A tyrosine sits in a loop on the surface of a bacterial inorganic diphosphatase, offering both a ring to pack against and a hydroxyl for hydrogen bonding. The site around it is the target for a nanobody, which we follow from one trial to the next. All structures and binding effects here are computed rather than measured, and they may be mistaken.

Target sequence: MTDLTKLPSWADDDNIFAVVETPRGSSCKLDFDPKLGVFALAKPLMAGLTYPYDWGFIPSTKAEDGDPLDVLILHDAQTYPGVVLRCRPVGILEVEQKSKGKKERNDRVFAVPDRSPLETDIKDVRKLPSRARDDLEQFFRATNALENKELEFLGWHGPRRAAKAIRRLAR

Starting nanobody: QLQLVESGGGLVQAGGSLRLSCTASGSTWTMGWFRQGPGKEREFVASINVLLLLTYYVDSVKGRFTISRDNAKNTLYLQMNSLKSEDTAVYYCAARLSPADFTYQHWGKGTRVTVSS

Modelled complex:
Amino acid sequence: MTDLTKLPSWADDDNIFAVVETPRGSSCKLDFDPKLGVFALAKPLMAGLTYPYDWGFIPSTKAEDGDPLDVLILHDAQTYPGVVLRCRPVGILEVEQKSKGKKERNDRVFAVPDRSPLETDIKDVRKLPSRARDDLEQFFRATNALENKELEFLGWHGPRRAAKAIRRLAR
Amino acid sequence: QLQLVESGGGLVQAGGSLRLSCTASGSTWTMGWFRQGPGKEREFVASINVLLLLTYYVDSVKGRFTISRDNAKNTLYLQMNSLKSEDTAVYYCAARLSPADFTYQHWGKGTRVTVSS
Repeated sequence: MTDLTKLPSWADDDNIFAVVETPRGSSCKLDFDPKLGVFALAKPLMAGLTYPYDWGFIPSTKAEDGDPLDVLILHDAQTYPGVVLRCRPVGILEVEQKSKGKKERNDRVFAVPDRSPLETDIKDVRKLPSRARDDLEQFFRATNALENKELEFLGWHGPRRAAKAIRRLAR
Repeated sequence: QLQLVESGGGLVQAGGSLRLSCTASGSTWTMGWFRQGPGKEREFVASINVLLLLTYYVDSVKGRFTISRDNAKNTLYLQMNSLKSEDTAVYYCAARLSPADFTYQHWGKGTRVTVSS
């Protein structure tokens, strides 16, 4: 079984690989288990809550929590757990999570597929309306509330900072 | 049952402008505009997502049409500029209600746009 966490982080100078874990529309969080080589149910979400976009990871990275760096993939296509997309980073939301008194960074990269069947003009998440960014923050709080984790949002930053973070966390 | 009501269609000369509106009776996830010209299949024109306001356009309208949404009024707009005779069609408002919907299941009755030379 292929260890998807060992794929390269970068497809070329401008594009990362992103592995879908939990597709848009899922009412459950799905995680890749690299030891078993499968996608498994991690938890159901609160009733009525679903993932608004594809959620996954950037392979060959390691964040402070020991897991690969998280990515939200901004597109309208239907995907499935294990789909690998070539994406350009468009920003990063820097996050600190506190669980049982321990603080660690748990940042979220935002990316757009480089081969969209329909064109989107987003290049930088800071260009999203502030209400849109606030709504994403509320989604992340809601998904973490069942795990007794407190999130502190440290700020939204653009694609160059996202790329720098990806390279810094490379394994 | 979700209702979608379009307005703003009419007759306009080539090069002119029109603004279409669509009011939804309830919550939506993504709203879009489709059009059907005489003797043609219905085709996608533009869509907008309510969460991030991400927009998508078919190539033939890019730079001329602008989709937007007033979330407070639950109303979708299509600003159509530099209209061409090929833009003549019935324009339909359509919606998907959740992130889990991958096809448009809710449709308005349409509003006619006629572009004369």

That tyrosine is the target's Y53. In the starting design, which is the current lead until a variant beats it, binder N49 hydrogen-bonds to it while binder L52 and L54 rest against it. The site also includes the target's R24, D76 and a helix bearing A132, D135 and L136.

## Trial 1: T55V+Y56R+F102D

With T55V+Y56R+F102D, predicted binding is sharply reduced. Binder Y56 had lain against target D76, L118 and T120, and binder F102 against target R24 and Q78, while T55 only grazed the surface. The variant cannot be placed reliably. Trading both rings for charges is a plausible cause, though the mutations are not tested separately.

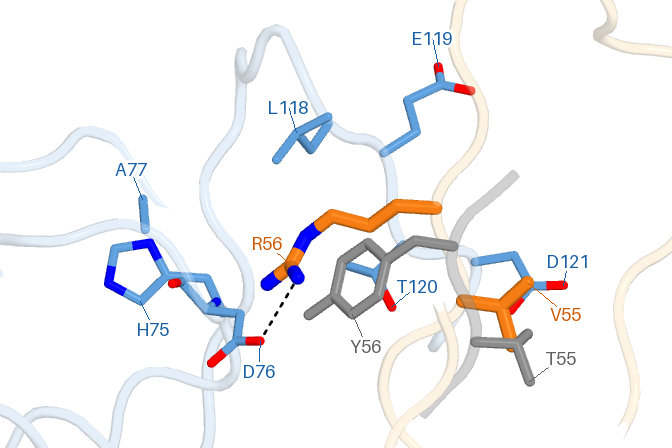
Binder Y56R and T55V near target D76, L118 and T120, with old side chains gray, new ones orange and target residues blue. Here and below, any dashes link polar atoms that lie close in one sampled model; the text counts only contacts that most of the models share.

## Trial 2: L51F+L53Y+F102Y

The modelled interface improves with L51F+L53Y+F102Y, which becomes the current lead. Binder F51 keeps the leucine's contacts with target P52 and D135 and also reaches L136. Binder Y102 still meets target R24 and Q78, adding a hydrogen bond to the R24 backbone. The binder's own Y53 touches target P129, as the leucine did. The extra packing, the new bond or both may account for the gain.

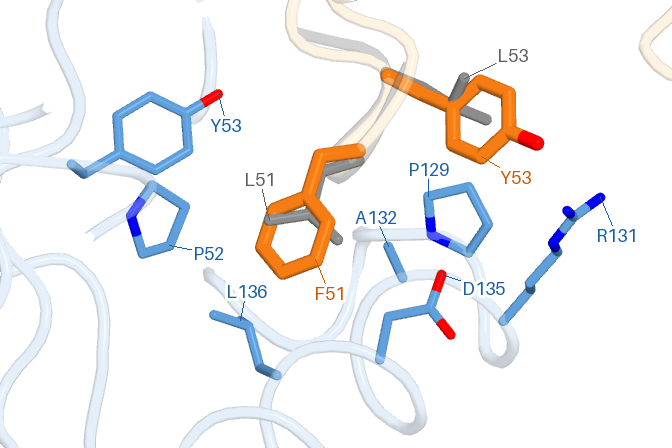
Binder L51F and L53Y beside target P52, P129, D135 and L136.

## Trial 3: F51R+Y56E+Y102D

F51R+Y56E+Y102D is predicted to destabilize the complex severely. The replaced rings had covered target P52 and the helix, the D76 and L118 region, and R24, respectively. No dependable binding pose remains. Charged groups are costly to bury, and binder E56 may also be repelled by target D76 and E119.

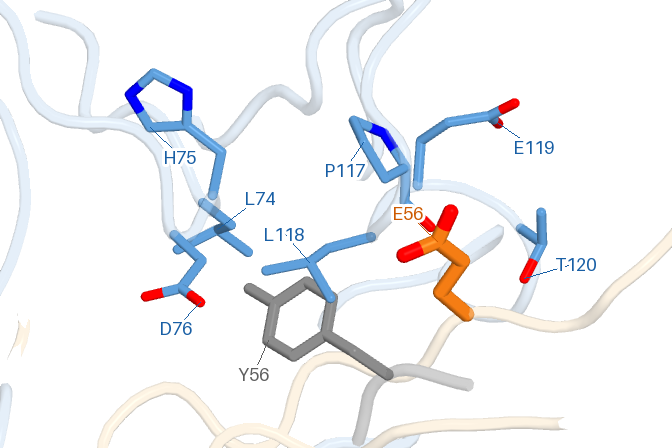
Binder Y56E among target D76, L118, E119 and T120.

## Trial 4: Y102E

Y102E alone makes the modelled interface deteriorate badly. The tyrosine's hydrogen bond and packing at target R24 and Q78 vanish, and the glutamate finds no lasting partner. The nanobody shifts, bringing its L54 to target D76 and its T55 and Y57 to target D121, without making up the loss. An acid might seem a natural match for arginine, but this spot appears to prefer a ring.

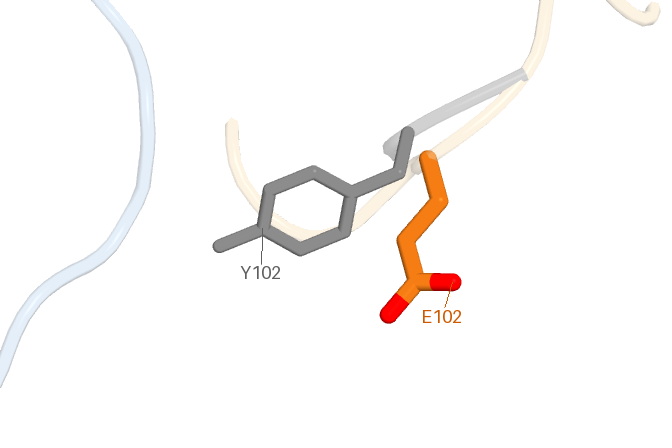
Binder Y102E, with the old binder laid onto the new pose.

## Trial 5: W29F

Predicted binding is essentially unchanged by W29F. The tryptophan touched target P52, whereas the phenylalanine leans on target R24, and binder D101 gains a backbone hydrogen bond to that arginine. The exchange seems roughly even, and the current lead keeps W29.

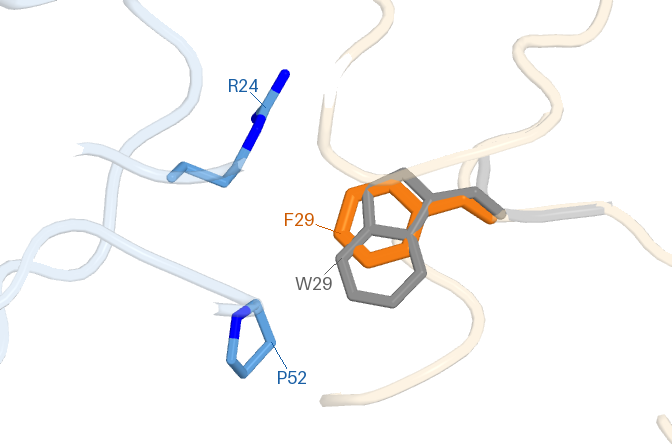
Binder W29F with target R24 and P52.

## Trial 6: Y56W

Y56W is predicted to stabilize the complex and is carried forward. The tryptophan retains the tyrosine's contacts with target D76, L118, E119 and T120 and extends to H75. Its larger ring probably covers this patch more fully, enough to outweigh binder D59 now lying near the similarly charged target E119.

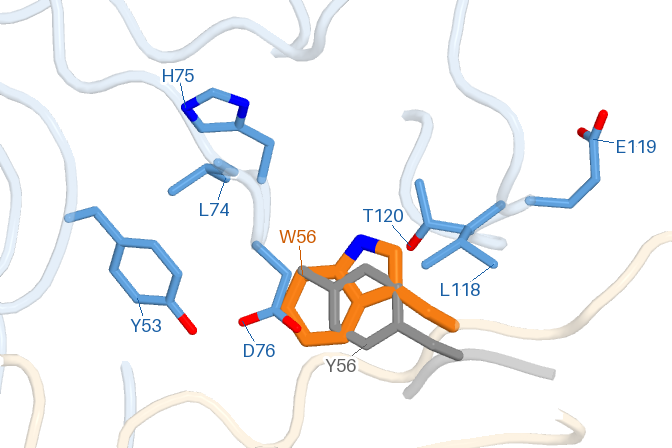
Binder Y56W against target H75, D76, L118, E119 and T120.

## Trial 7: N49D+Y53G+P99A

Predicted binding is improved by N49D+Y53G+P99A, and all three mutations enter the current lead. Binder D49 preserves the hydrogen bond to target Y53. Binder G53 gives up the contact with target P129, while binder A99 keeps a backbone hydrogen bond to target R24 but leaves P52.

Elsewhere, binder L52 gains a backbone hydrogen bond to target Y53, and binder Y102 reaches target A77. Binder D59 no longer sits close to target E119, although binder L54 loses target I122. Aspartate may accept a stronger hydrogen bond, or glycine may let the loop settle, but no single mutation can be credited.

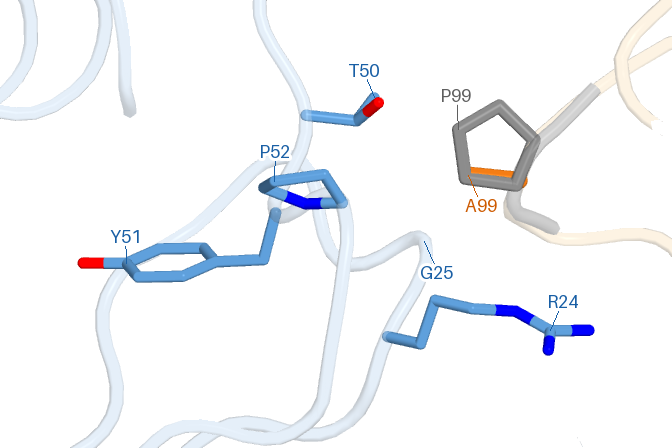
Binder P99A near target R24, G25 and P52.

## Trial 8: F51W+L54M+W56T

The modelled interface deteriorates greatly under F51W+L54M+W56T. Binder W51 reaches target F139, and binder M54 picks up target H75, T120 and I122, but both leave target Y53, which also loses its hydrogen bond with binder L52. Binder T56 retains only target L118 from the tryptophan's broad footprint.

A hydrogen bond from binder T55 to target D121 and a salt bridge from binder K62 to target E119 do not compensate. These gains seem to matter less than enclosing the target tyrosine and keeping a ring at binder position 56.

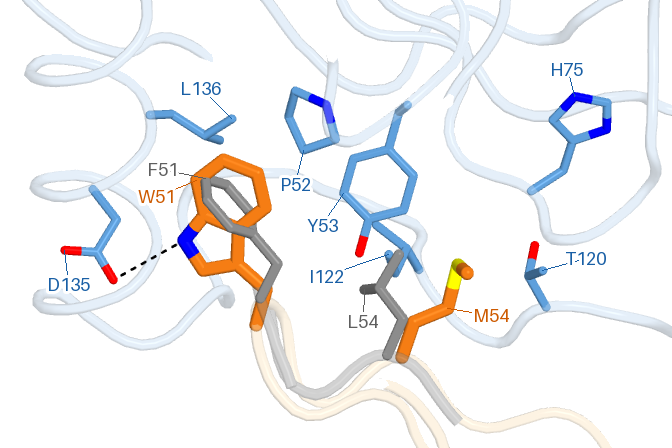
Binder F51W and L54M around target Y53, H75, I122 and L136.

## Trial 9: D49N+W56L+A100F

D49N+W56L+A100F leaves predicted binding much reduced, with no trustworthy pose to inspect. Asparagine at binder position 49 bonded to target Y53 in earlier leads, so suspicion falls more on the other mutations. Leucine may cover too little of the patch around target D76, and phenylalanine may not fit where binder A100 sat against target G25.

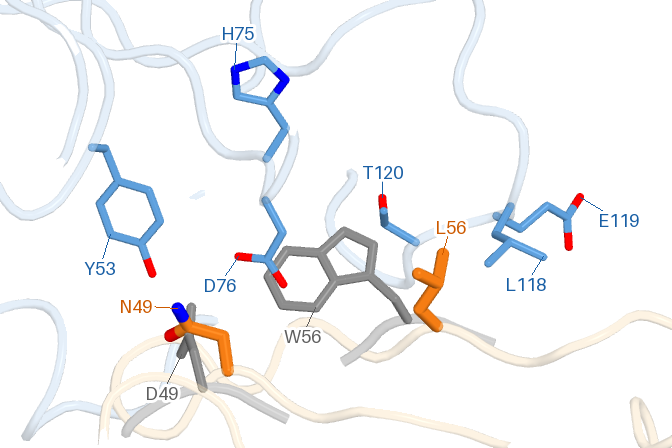
Binder W56L and D49N with target Y53, H75, D76 and L118.

## Trial 10: L52K+L54K+Y102A

The combination L52K+L54K+Y102A is predicted to destabilize the complex strongly. The binder's leucines had formed a hydrophobic cluster with target Y53, L74, A132 and L136, and its Y102 had held target R24. The variant has no convincing placement, perhaps because it puts charges into a greasy patch while removing a useful ring.

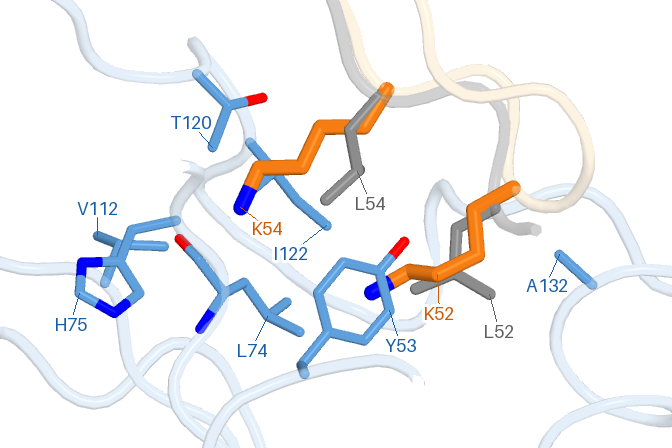
Binder L52K and L54K, laid onto the earlier design's pose, near target Y53, L74 and A132.

## Trial 11: F51E+L54G+A99S

After F51E+L54G+A99S, the modelled interface deteriorates drastically. Binder F51 and L54 had both pressed on target Y53, and binder A99 had bonded to target R24. The new pose is uncertain. Serine can in principle make the same backbone bond, so lost hydrophobic packing is the likelier explanation.

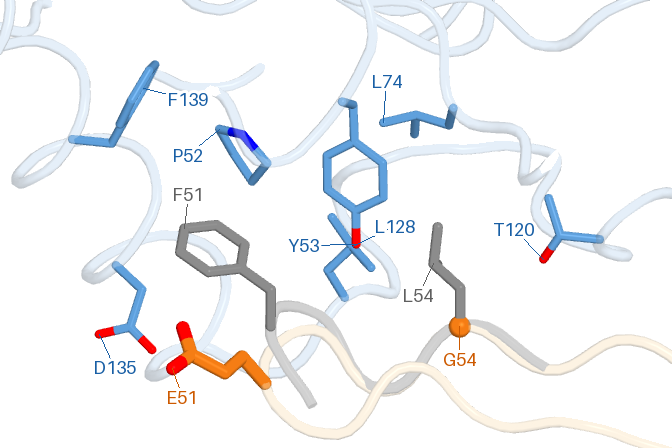
Binder F51E and L54G, overlaid on the earlier design's pose, with target P52, Y53, L74 and D135.

## Trial 12: T55K

T55K leaves predicted binding about the same and is not kept. The threonine only brushed target E119 and T120. The lysine makes a backbone hydrogen bond to T120, while binder L52 loses its own to target Y53. Neither side chain appears to contribute much.

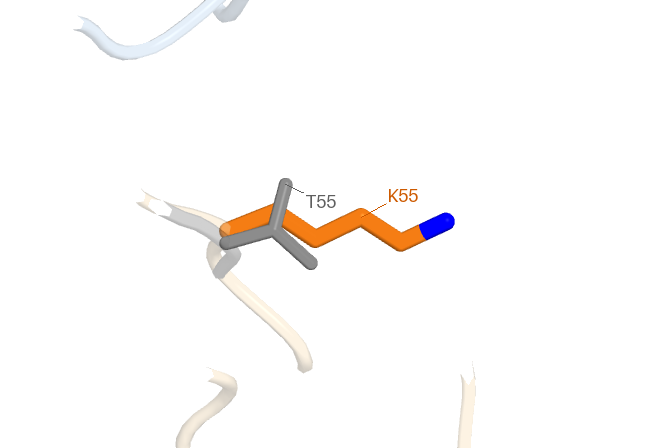
A close view of binder T55K.

## Trial 13: D49I

Predicted binding is heavily reduced by D49I. The aspartate had hydrogen-bonded to target Y53, which an isoleucine side chain cannot do, and the nanobody no longer docks in a reliable way. This single mutation suggests that the tyrosine needs a polar partner here, though isoleucine's branched shape could also interfere.

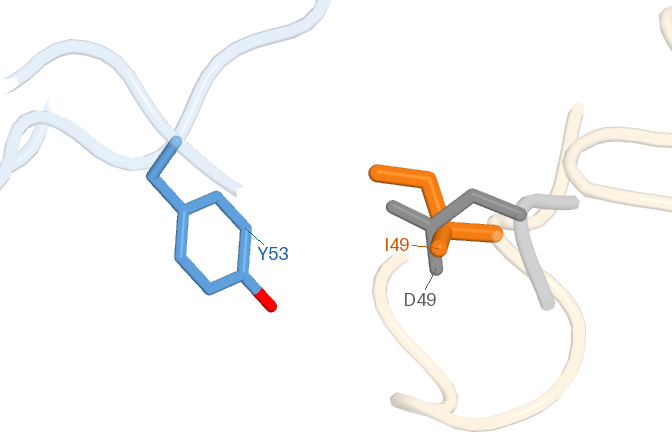
Binder D49I next to target Y53.

## Trial 14: D49R

D49R is predicted to destabilize the complex greatly. In place of the aspartate's bond to target Y53, there is no well-defined interface. Arginine is polar, but it is also long, positive and a hydrogen-bond donor. Binder position 49 seems to need a short acceptor, such as aspartate or asparagine.

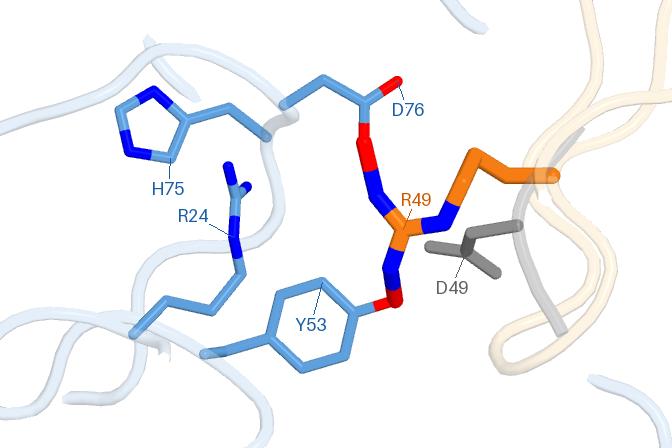
Binder D49R with target R24, Y53, H75 and D76.

## Trial 15: W29I+R96Y+A99N

With W29I+R96Y+A99N, the modelled interface deteriorates steeply. Binder I29 loses the tryptophan's contact with target P52. Binder Y96 replaces a like-charge encounter with target R24 by a hydrogen bond, but forfeits the salt bridge to target D76. Binder N99 trades the backbone bond to target R24 for contacts with G25 and T50.

Binder L54 regains target I122, while binder L52 loses its bond to target Y53 and binder A100 leaves target G25. The missing salt bridge and backbone bonds may explain the result, but their effects cannot be separated.

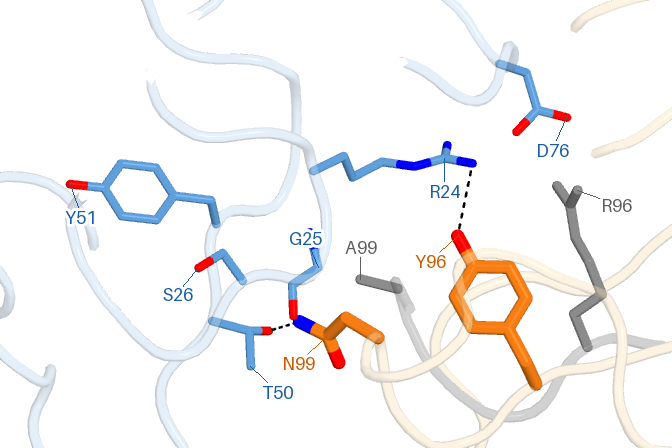
Binder A99N and R96Y near target R24, G25, T50 and D76.

## The design and its target

The best design comes from trial 7 and carries N49D+L51F+L53G+Y56W+P99A+F102Y relative to the start. Its predicted binding is greatly improved, and its interface is modelled with confidence.

Its sequence: QLQLVESGGGLVQAGGSLRLSCTASGSTWTMGWFRQGPGKEREFVASIDVFLGLTWYVDSVKGRFTISRDNAKNTLYLQMNSLKSEDTAVYYCAARLSAADYTYQHWGKGTRVTVSS

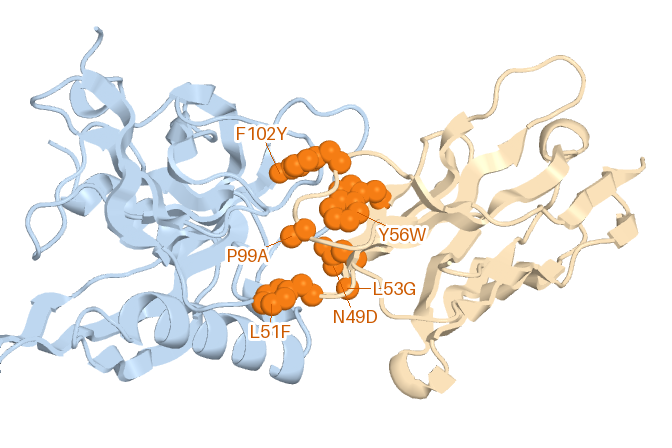
The whole final complex, with the target pale blue, the binder pale orange and side chains that differ from the start as orange spheres.

The predictions favor a binder that surrounds target Y53 with a short hydrogen-bond acceptor at position 49 and hydrophobic side chains at 51, 52 and 54, here a phenylalanine and two leucines. They also favor aromatic rings farther out: binder W56 across target H75, D76 and the L118 loop, and binder Y102 against target R24. On less direct evidence, they support keeping binder R96 paired with target D76 and small side chains at binder positions 99 and 100.

Binder positions 29, 53 and 55 tolerate some variation. The changes to avoid are isoleucine or arginine at 49, an acid at 102 and, judging from combined mutations, charges at 51, 52, 54 or 56 or the loss of the ring at 56.